Researcher: The target is a bacterial protein of the lipocalin family, and the binder is a 63-residue minibinder with three helices.

Target sequence: MRPLYAFALFLLALTSSCTSYPPLPTVQSVDLDRFLGDWYVIGHIPASSEASAYNAVESYRRGEDGEILTTYTFRDGGFDGPIESMHPTGYVTDQATHATWGMRFAWWWPFKLEYLITYLDDDYRTTIIGRTARDYAWIMSRDPRVSEREFAMLVEELRRQGYETAKVRRVPHRWPDPELDAARSKSE

Starting binder: MPPEFPDELNEFLYDAQSDSDSPDRRRKSELARELQDVYLDALDAGASPDEAGEAVFELYRRQ

Structure prediction before any mutation:
């Protein structure tokens, strides 16, 4: 029975180590003031509520206490779909980099979602948001139109980070969308 | 509560914020209110945030 115990213990150790995720490094430094403003979500590995998003825009502004006030807007199911608007609050939890945030979606629920800035180009024109679990990702741009080559490079960066890039959905964008813009501006 | 539950509930609360008047959205919004009441009632009774979160998990998993 000793060989069976050793084999079983080895298998249990392997299954235990399979429940951990390798670290996901962030960018080394983010100037938060340059990061603020509007970001078009051009691709994602989405949460269920945004899986059919069109014209998705994530907007950041600074709150009075250093928090990041967020407005996330999209059309659900099509360019003429219902407008969805969410207002999570970001809290920067790594003051050395400013690249690790915790996101809160309801004032009464204190547990925060991990939000990692894992790519940011030097001109703050494109960024990738990720999570240690590699369960969700957001590819964001200052311009809703990026070349096929540039989009492919950003998806390859996700693959290098350990994501299953077959899960990436390209977010459709068609502008102008004055009603969605008005909804975002009013909530800001 | 399972260690992944705080994230799962954040996703649910995110989804429950829709302004849609669909029966599905109304059901999620009603559940979200019940979960909030359970959490706040537990805190008012002296529970820690983790203990209040456990009470929320118990209600949520029965749905």
């Amino acid at each position: 029975m000793r060989p069976l115990y050793a084999f079983a213990l080895f298998l249990l150790a392997l299954t235990s180590s399979c429940t951990s995720y390798p670290p996901l490094p962030t960018v080394q430094s983010v100037d938060l003031d340059r990061f603020l403003g509007d970001w078009y979500v051009i691709g994602h590995i989405p949460a269920s509520s945004e899986a059919s998003a069109y014209n998705a825009v994530e907007s950041y502004r600074r709150g009075e206490d250093g928090e990041i006030l967020t407005t996330y807007t999209f059309r659900d199911g099509g360019f003429d779909g219902p407008i969805e608007s969410m207002h999570p609050t970001g809290y920067v939890t790594d003051q050395a980099t400013h690249a690790t945030w915790g996101m809160r979606f309801a004032w009464w629920w204190p547990f925060k979602l991990e939000y990692l800035i894992t790519y940011l180009d030097d001109d703050y024109r494109t960024t990738i948001i990720g999570r240690t679990a590699r369960d969700y990702a957001w590819i964001m741009s200052r311009d809703p139109r990026v070349s096929e080559r540039e989009f492919a490079m950003l998806v390859e960066e996700l693959r290098r980070q350990g994501y299953e890039t077959a899960k990436v959905r390209r977010v459709p964008h068609r502008w102008p969308d004055p009603e969605l813009d008005a909804a975002r501006s009013k909530s800001e | 509560m399972p260690p992944e539950f705080p994230d799962e509930l954040n996703e649910f609360l995110y989804d429950a914020q829709s302004d849609s008047d669909s029966p599905d959205r109304r059901r999620k919004s009603e559940l979200a209110r019940e979960l909030q009441d359970v959490y706040l009632d537990a805190l008012d009774a002296g529970a820690s945030p983790d203990e209040a979160g456990e009470a929320v998990f118990e209600l949520y998993r029965r749905q």

Where do they meet?

Modeller: Binder helix 1 runs past the target's aromatic loop, Phe105 to Phe111, and reaches Ser49, Glu84, Met86 and Tyr136 on the target. Helices 2 and 3 also touch that loop's tryptophans. Every structure and binding effect here is computed, and none is measured.

Researcher: Could Asp15→Glu + Gln63→His in the binder strengthen binding?

Modeller: No, predicted binding stays level, so the starting design stays. Glu15 in helix 1 still lies against target Ser49 and adds a hydrogen bond to Ser48, without evident benefit. Neither residue at position 63 makes lasting contact with the target.

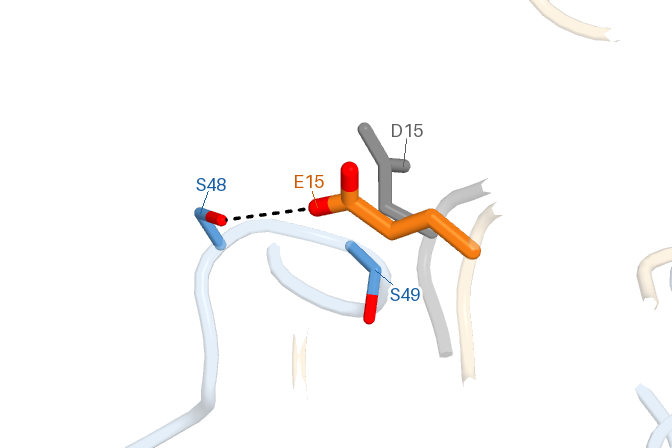
Asp15→Glu beside target Ser48 and Ser49, with the old side chain gray, the new one orange and target residues blue, as in all close-ups. The close-ups each come from a single predicted structure, whose polar contacts are dashed; the discussion ignores those that don't recur across predictions.

Researcher: Is Asp7→Glu + Leu9→Met + Ser18→Ile + Val56→Leu better, worse or a tie?

Modeller: Far worse in the prediction, with no reliable placement of the binder. Asp7 had a salt bridge to target Arg131, Leu9 and Val56 touched target Trp109, and Ser18 hydrogen-bonded to target Glu84. Even modest substitutions may upset a close fit, but no one mutation can be blamed.

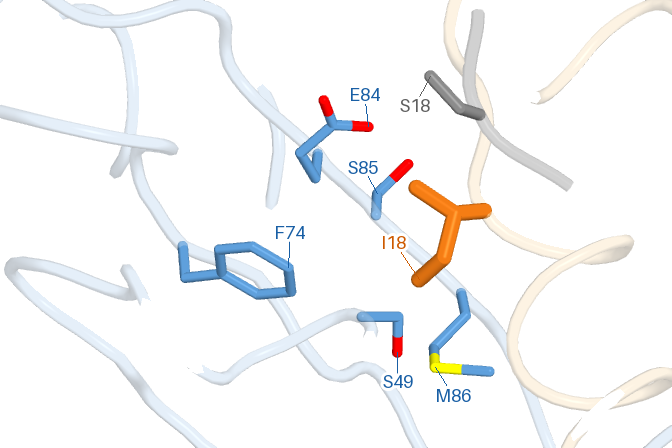
Ser18→Ile near target Ser49, Phe74, Glu84, Ser85 and Met86.

Researcher: Does Glu11→Ile + Ser18→Phe gain or lose affinity?

Modeller: It gains a great deal of predicted affinity and becomes the best design so far. Ile11 gives up a hydrogen bond to target Tyr136 but packs against both that ring and Leu113. Phe18, in the loop after helix 1, trades its hydrogen bond for broad contact with target Ser49, Tyr72, Phe74, Glu84, Ser85 and Met86. Both plausibly bury more nonpolar surface, though their shares cannot be separated.

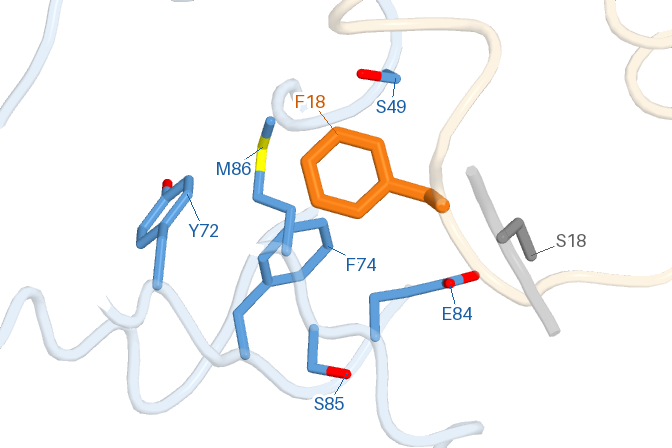
Ser18→Phe with target Ser49, Tyr72, Phe74 and Glu84 to Met86.

Researcher: True or false: with Phe5→Tyr, the binder falls behind the best design so far.

Modeller: True, it is expected to bind less well, so Phe5 stays. The new ring in helix 1 keeps target Trp109 and reaches Phe111. However, binder Met1 leaves Phe111, Pro6 loses its backbone hydrogen bond to Trp109, and Asn10 switches its bond from Phe111 to Trp109. The added hydroxyl seems to disturb how this end sits on the loop.

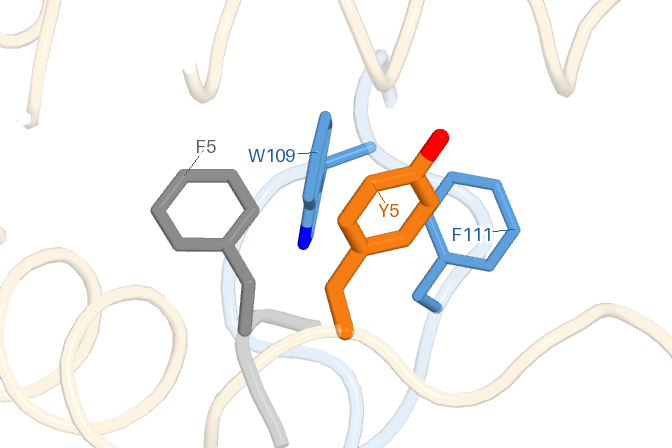
Phe5→Tyr beside target Trp109 and Phe111, with the old binder laid onto the new pose.

Researcher: Could Leu9→Tyr + Tyr39→Leu improve binding?

Modeller: No, predicted binding drops sharply, leaving no trustworthy pose. Leu9 touched target Trp109, while Tyr39 in helix 2 spanned target Trp108, Trp109 and Pro110. Losing that broad ring or crowding position 9 could each spoil the fit around the tryptophans.

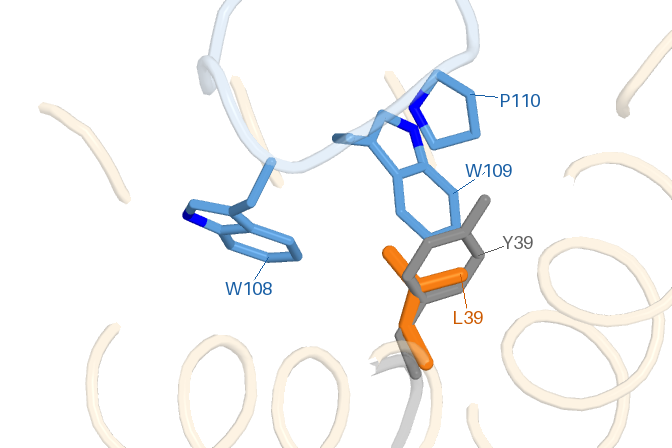
Tyr39→Leu beside target Trp108, Trp109 and Pro110.

Researcher: Better, worse or tie for Leu9→Asn + Ile11→Pro + Ser20→Asp + Leu35→Glu?

Modeller: Much worse, and the predicted arrangement is uncertain. Polar groups replace the leucines that touched target Trp109 and Trp108. Proline can break helix 1, and Asp20 puts a negative charge where serine hydrogen-bonded to target Glu84. Any of these could contribute.

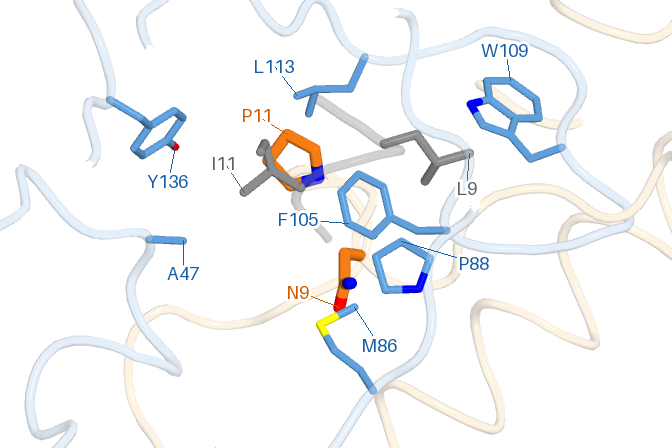
Ile11→Pro and Leu9→Asn, laid onto the earlier pose, with target residues including Trp109, Leu113 and Tyr136.

Researcher: Tell me whether Tyr14→Arg gains or loses affinity.

Modeller: It gains predicted affinity and is now the best design so far. Tyrosine in helix 1 touched target Ala47, Tyr72, Met86 and Phe105, and hydrogen-bonded to Glu50. Arginine keeps the Met86 and Phe105 packing and forms a salt bridge with Glu50. A long side chain with a positive tip appears to suit this partly greasy, partly acidic spot.

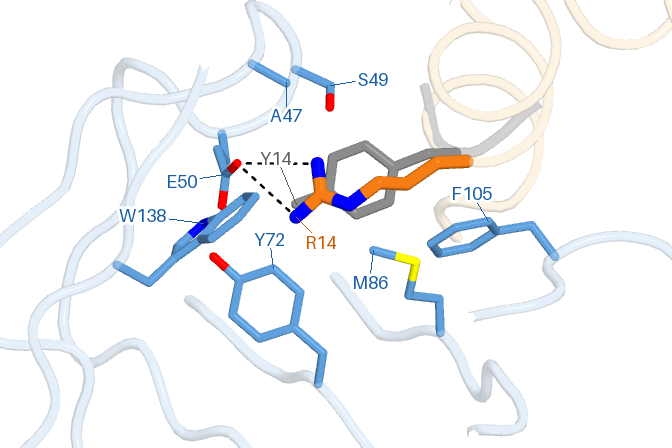
Tyr14→Arg among target residues including Glu50, Tyr72, Met86 and Phe105.

Researcher: True or false: Asp15→Glu + Gln17→Ser + Asp19→Ser + Ser20→Gly weakens binding.

Modeller: False, modelled binding improves, and all four mutations enter the best design so far. Glu15 extends its contacts from target Ser49 to Ala47 and Ser48, despite nearing negative Glu50. Ser17 leaves target Phe105 for Met86. In the binder's loop, Ser19 adds hydrogen bonds to the backbone of target Ser85, while Gly20 keeps only the backbone bond to Glu84. The loop may fit that strand better, and shedding a charge near Glu84 could help. Glu15 brought no gain in its earlier setting, and nothing here isolates it.

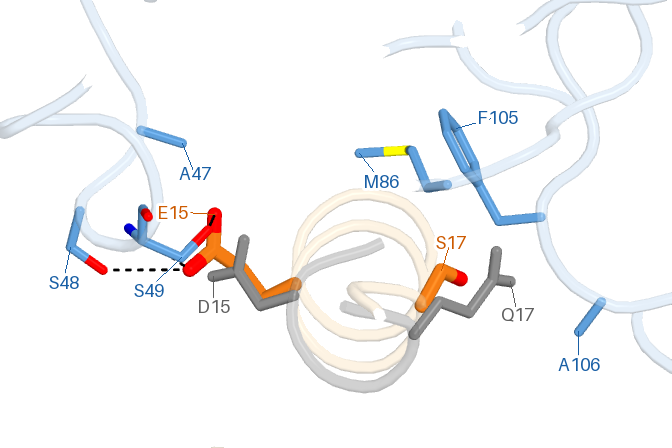
Asp15→Glu and Gln17→Ser with target Ala47 to Ser49, Met86, Phe105 and Ala106.

Researcher: Could Met1→Phe + Pro6→Gln + Leu9→Phe + Arg14→Lys boost binding?

Modeller: No, binding likely stays level in the prediction, so none is kept. Lys14 preserves the salt bridge to target Glu50 and the packing, suggesting either positive residue can serve. Gln6 still touches target Phe111. Phe1 adds target Trp109 and Phe9 adds Trp108, but binder Phe5 loses Trp109, so the extra rings may merely redistribute contact.

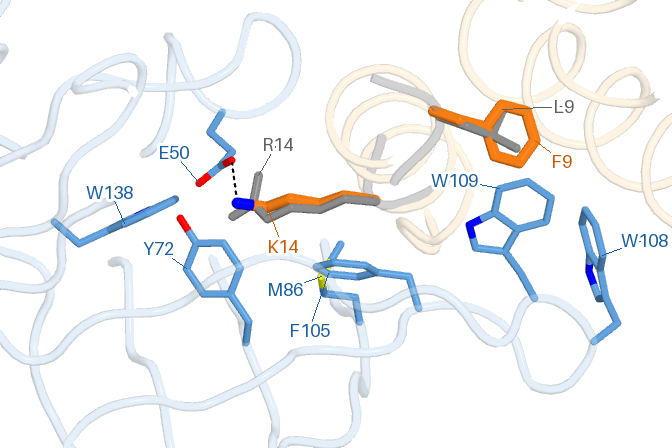
Arg14→Lys and Leu9→Phe with target residues including Glu50, Met86, Trp108 and Trp109.

Researcher: How would you tag Phe5→Arg + Ile11→Arg + Glu15→Asp + Phe18→Arg: better, worse or tie?

Modeller: Worse by a wide predicted margin, with no dependable binding mode. Three nonpolar side chains that met target Trp109, Leu113 and the Tyr72 patch become charged, and position 15 shortens beside target Ser49. Burying several charges is probably costly, though the individual effects are unknown.

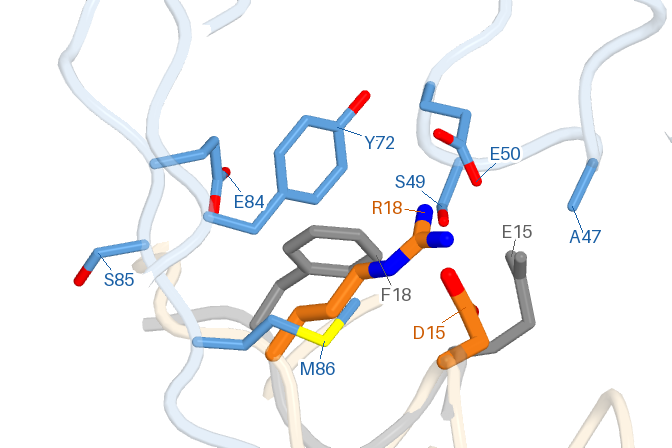
Phe18→Arg and Glu15→Asp, laid onto the earlier pose, with target residues including Ser49, Glu50, Tyr72 and Glu84.

Researcher: Does Ile11→Lys + Arg25→Asp + Gln36→Lys + Asp41→Gly gain or lose affinity?

Modeller: Neither; computed affinity is about the same, and the best design so far stands. Lys11 loses target Leu113, keeps Tyr136 and forms a salt bridge with Asp135, though positive Arg131 is close. In helix 2, Asp25 turns a salt bridge with target Glu84 into a like-charge encounter. Lys36 still touches target Trp108, and position 41 stays off the interface. Gains and losses may cancel.

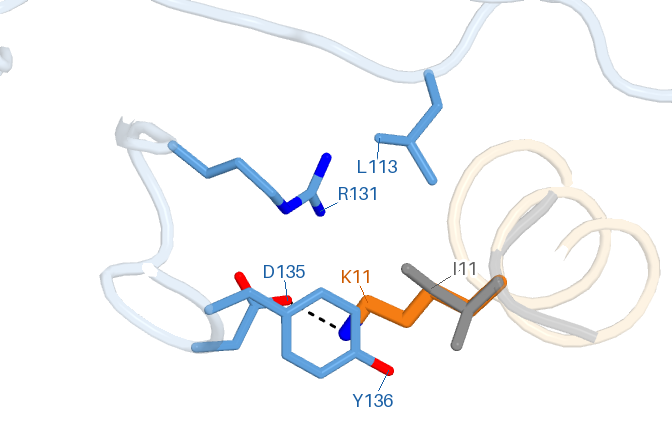
Ile11→Lys with target Leu113, Arg131, Asp135 and Tyr136.

Researcher: True or false: Gln36→Phe binds less well than the best design so far.

Modeller: True, far less well by prediction. Glutamine touched target Trp108, and phenylalanine reaches Trp107 too. Yet binder Leu40 loses Trp107, and binder Tyr39 loses Pro110. The rigid ring may displace its helix 2 neighbours, although these contacts hardly explain so large a drop.

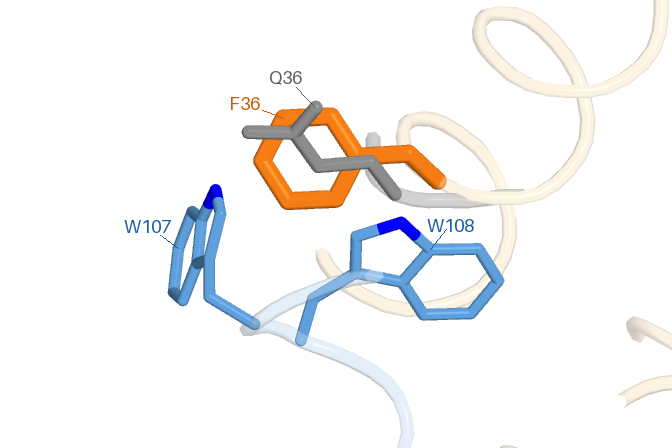
Gln36→Phe beside target Trp107 and Trp108.

Researcher: Could Asn10→Phe + Ile11→Lys make binding tighter?

Modeller: No, it is predicted to weaken binding. Asn10 in helix 1 hydrogen-bonded to the backbone of target Phe111 and Lys112. Phenylalanine packs there but cannot make those bonds, and binder Met1 and Pro6 lose Phe111. Lys11 again trades target Leu113 for Asp135. Since Lys11 appeared in a level mutant, suspicion leans toward Phe10, without proof.

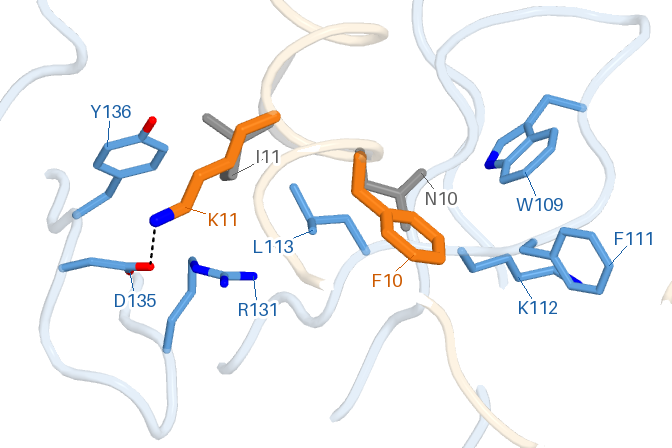
Asn10→Phe and Ile11→Lys with target residues including Phe111, Lys112, Asp135 and Tyr136.

Researcher: Is Pro6→Leu + Phe18→Ser better, worse or a tie?

Modeller: A predicted tie, so neither is adopted. Leu6 touches target Phe111 as proline did. Ser18 gives up most of the ring's packing, keeps target Met86 and hydrogen-bonds to Glu84. The contacts don't explain why this costs so little. Perhaps Arg14 and the altered loop now hold the region, or Leu6 compensates.

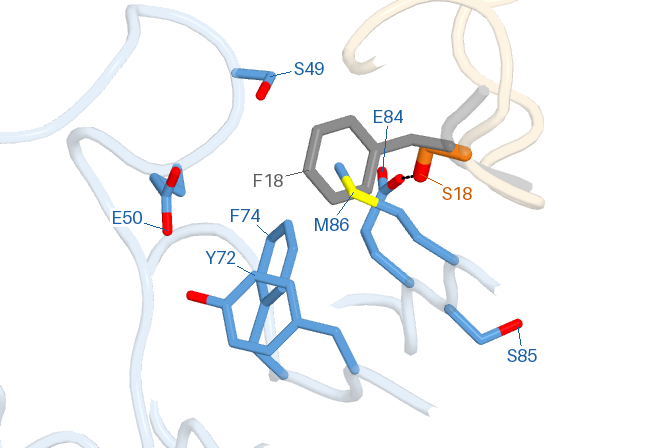
Phe18→Ser with target residues including Tyr72, Phe74, Glu84 and Met86.

Researcher: Does Pro6→Leu + Ile11→Asp + Arg14→Tyr + Phe18→Ser gain or lose affinity?

Modeller: It loses heavily in the prediction, and no clear pose emerges. Leu6 and Ser18 were tolerated together, which points to the other two, at least in this setting. Asp11 puts a short acid beside target Leu113 and near Asp135, while Tyr14 gives up the salt bridge to target Glu50.

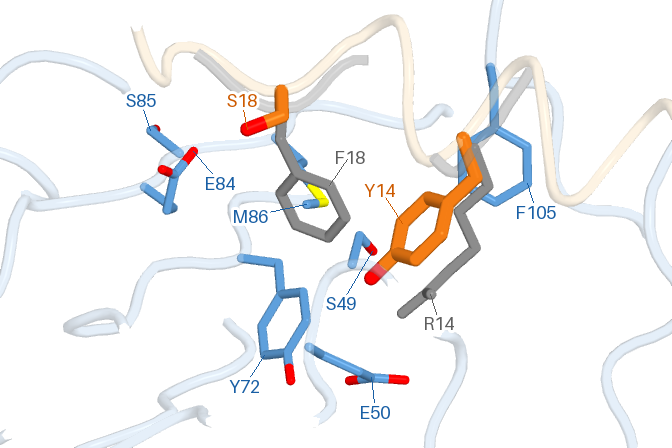
Arg14→Tyr and Phe18→Ser with target residues including Glu50, Tyr72, Glu84 and Phe105.

Researcher: True or false: with Glu15→Arg, the binder no longer binds as well.

Modeller: True, predicted binding is far poorer, without a credible placement. Glu15 hydrogen-bonded to target Ser48 and Ser49, including the Ser49 backbone. Arginine might look attractive near target Glu50, but it is bulkier and donates hydrogen bonds where aspartate and glutamate accept them. That mismatch is a plausible cause.

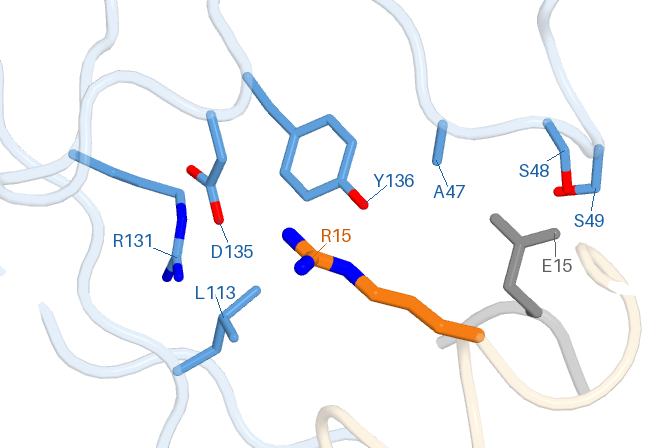
Glu15→Arg, laid onto the earlier pose, with target residues including Ala47, Ser48 and Ser49.

Researcher: Which design is best overall?

Modeller: The one carrying Glu11→Ile + Tyr14→Arg + Asp15→Glu + Gln17→Ser + Ser18→Phe + Asp19→Ser + Ser20→Gly. Its predicted binding is far better than the start's, and its modelled interface is confident.

Final binder: MPPEFPDELNIFLREASFSGDSPDRRRKSELARELQDVYLDALDAGASPDEAGEAVFELYRRQ

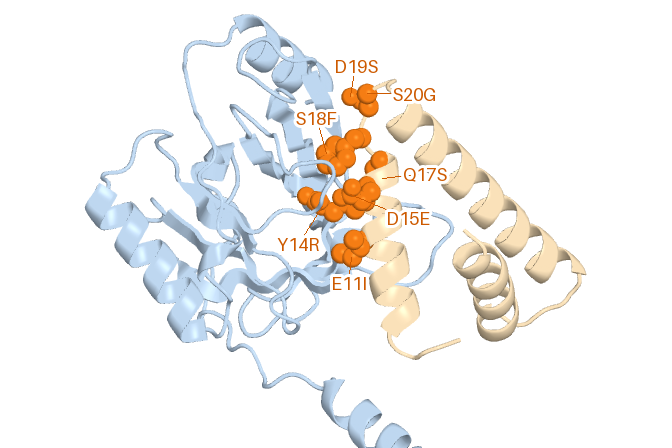
The whole final complex, with the target pale blue, the binder pale orange and side chains that differ from the start as orange spheres.

Researcher: What does this target want from a binder?

Modeller: The predictions favor a nonpolar cradle for the target's tryptophan loop, formed by binder Phe5, Leu9, Leu13, Leu35, Tyr39, Leu40 and Val56, with Asn10 bonding to the target backbone alongside. They favor a long positive residue at binder position 14 for target Glu50, and an acid at 15 for target Ser48 and Ser49. Ile11 and Phe18 brought the large gain together, though lysine at 11 and serine at 18 each appeared in level mutants. Small residues at 17, 19 and 20, favored as a group with Glu15, sit along target Glu84 to Met86.

The predictions argue against Tyr5, Phe36 and Arg15 in the binder, each unfavorable alone. Less directly, they warn against proline in the middle of helix 1, replacing Asn10 with a ring, and charging several nonpolar contacts at once.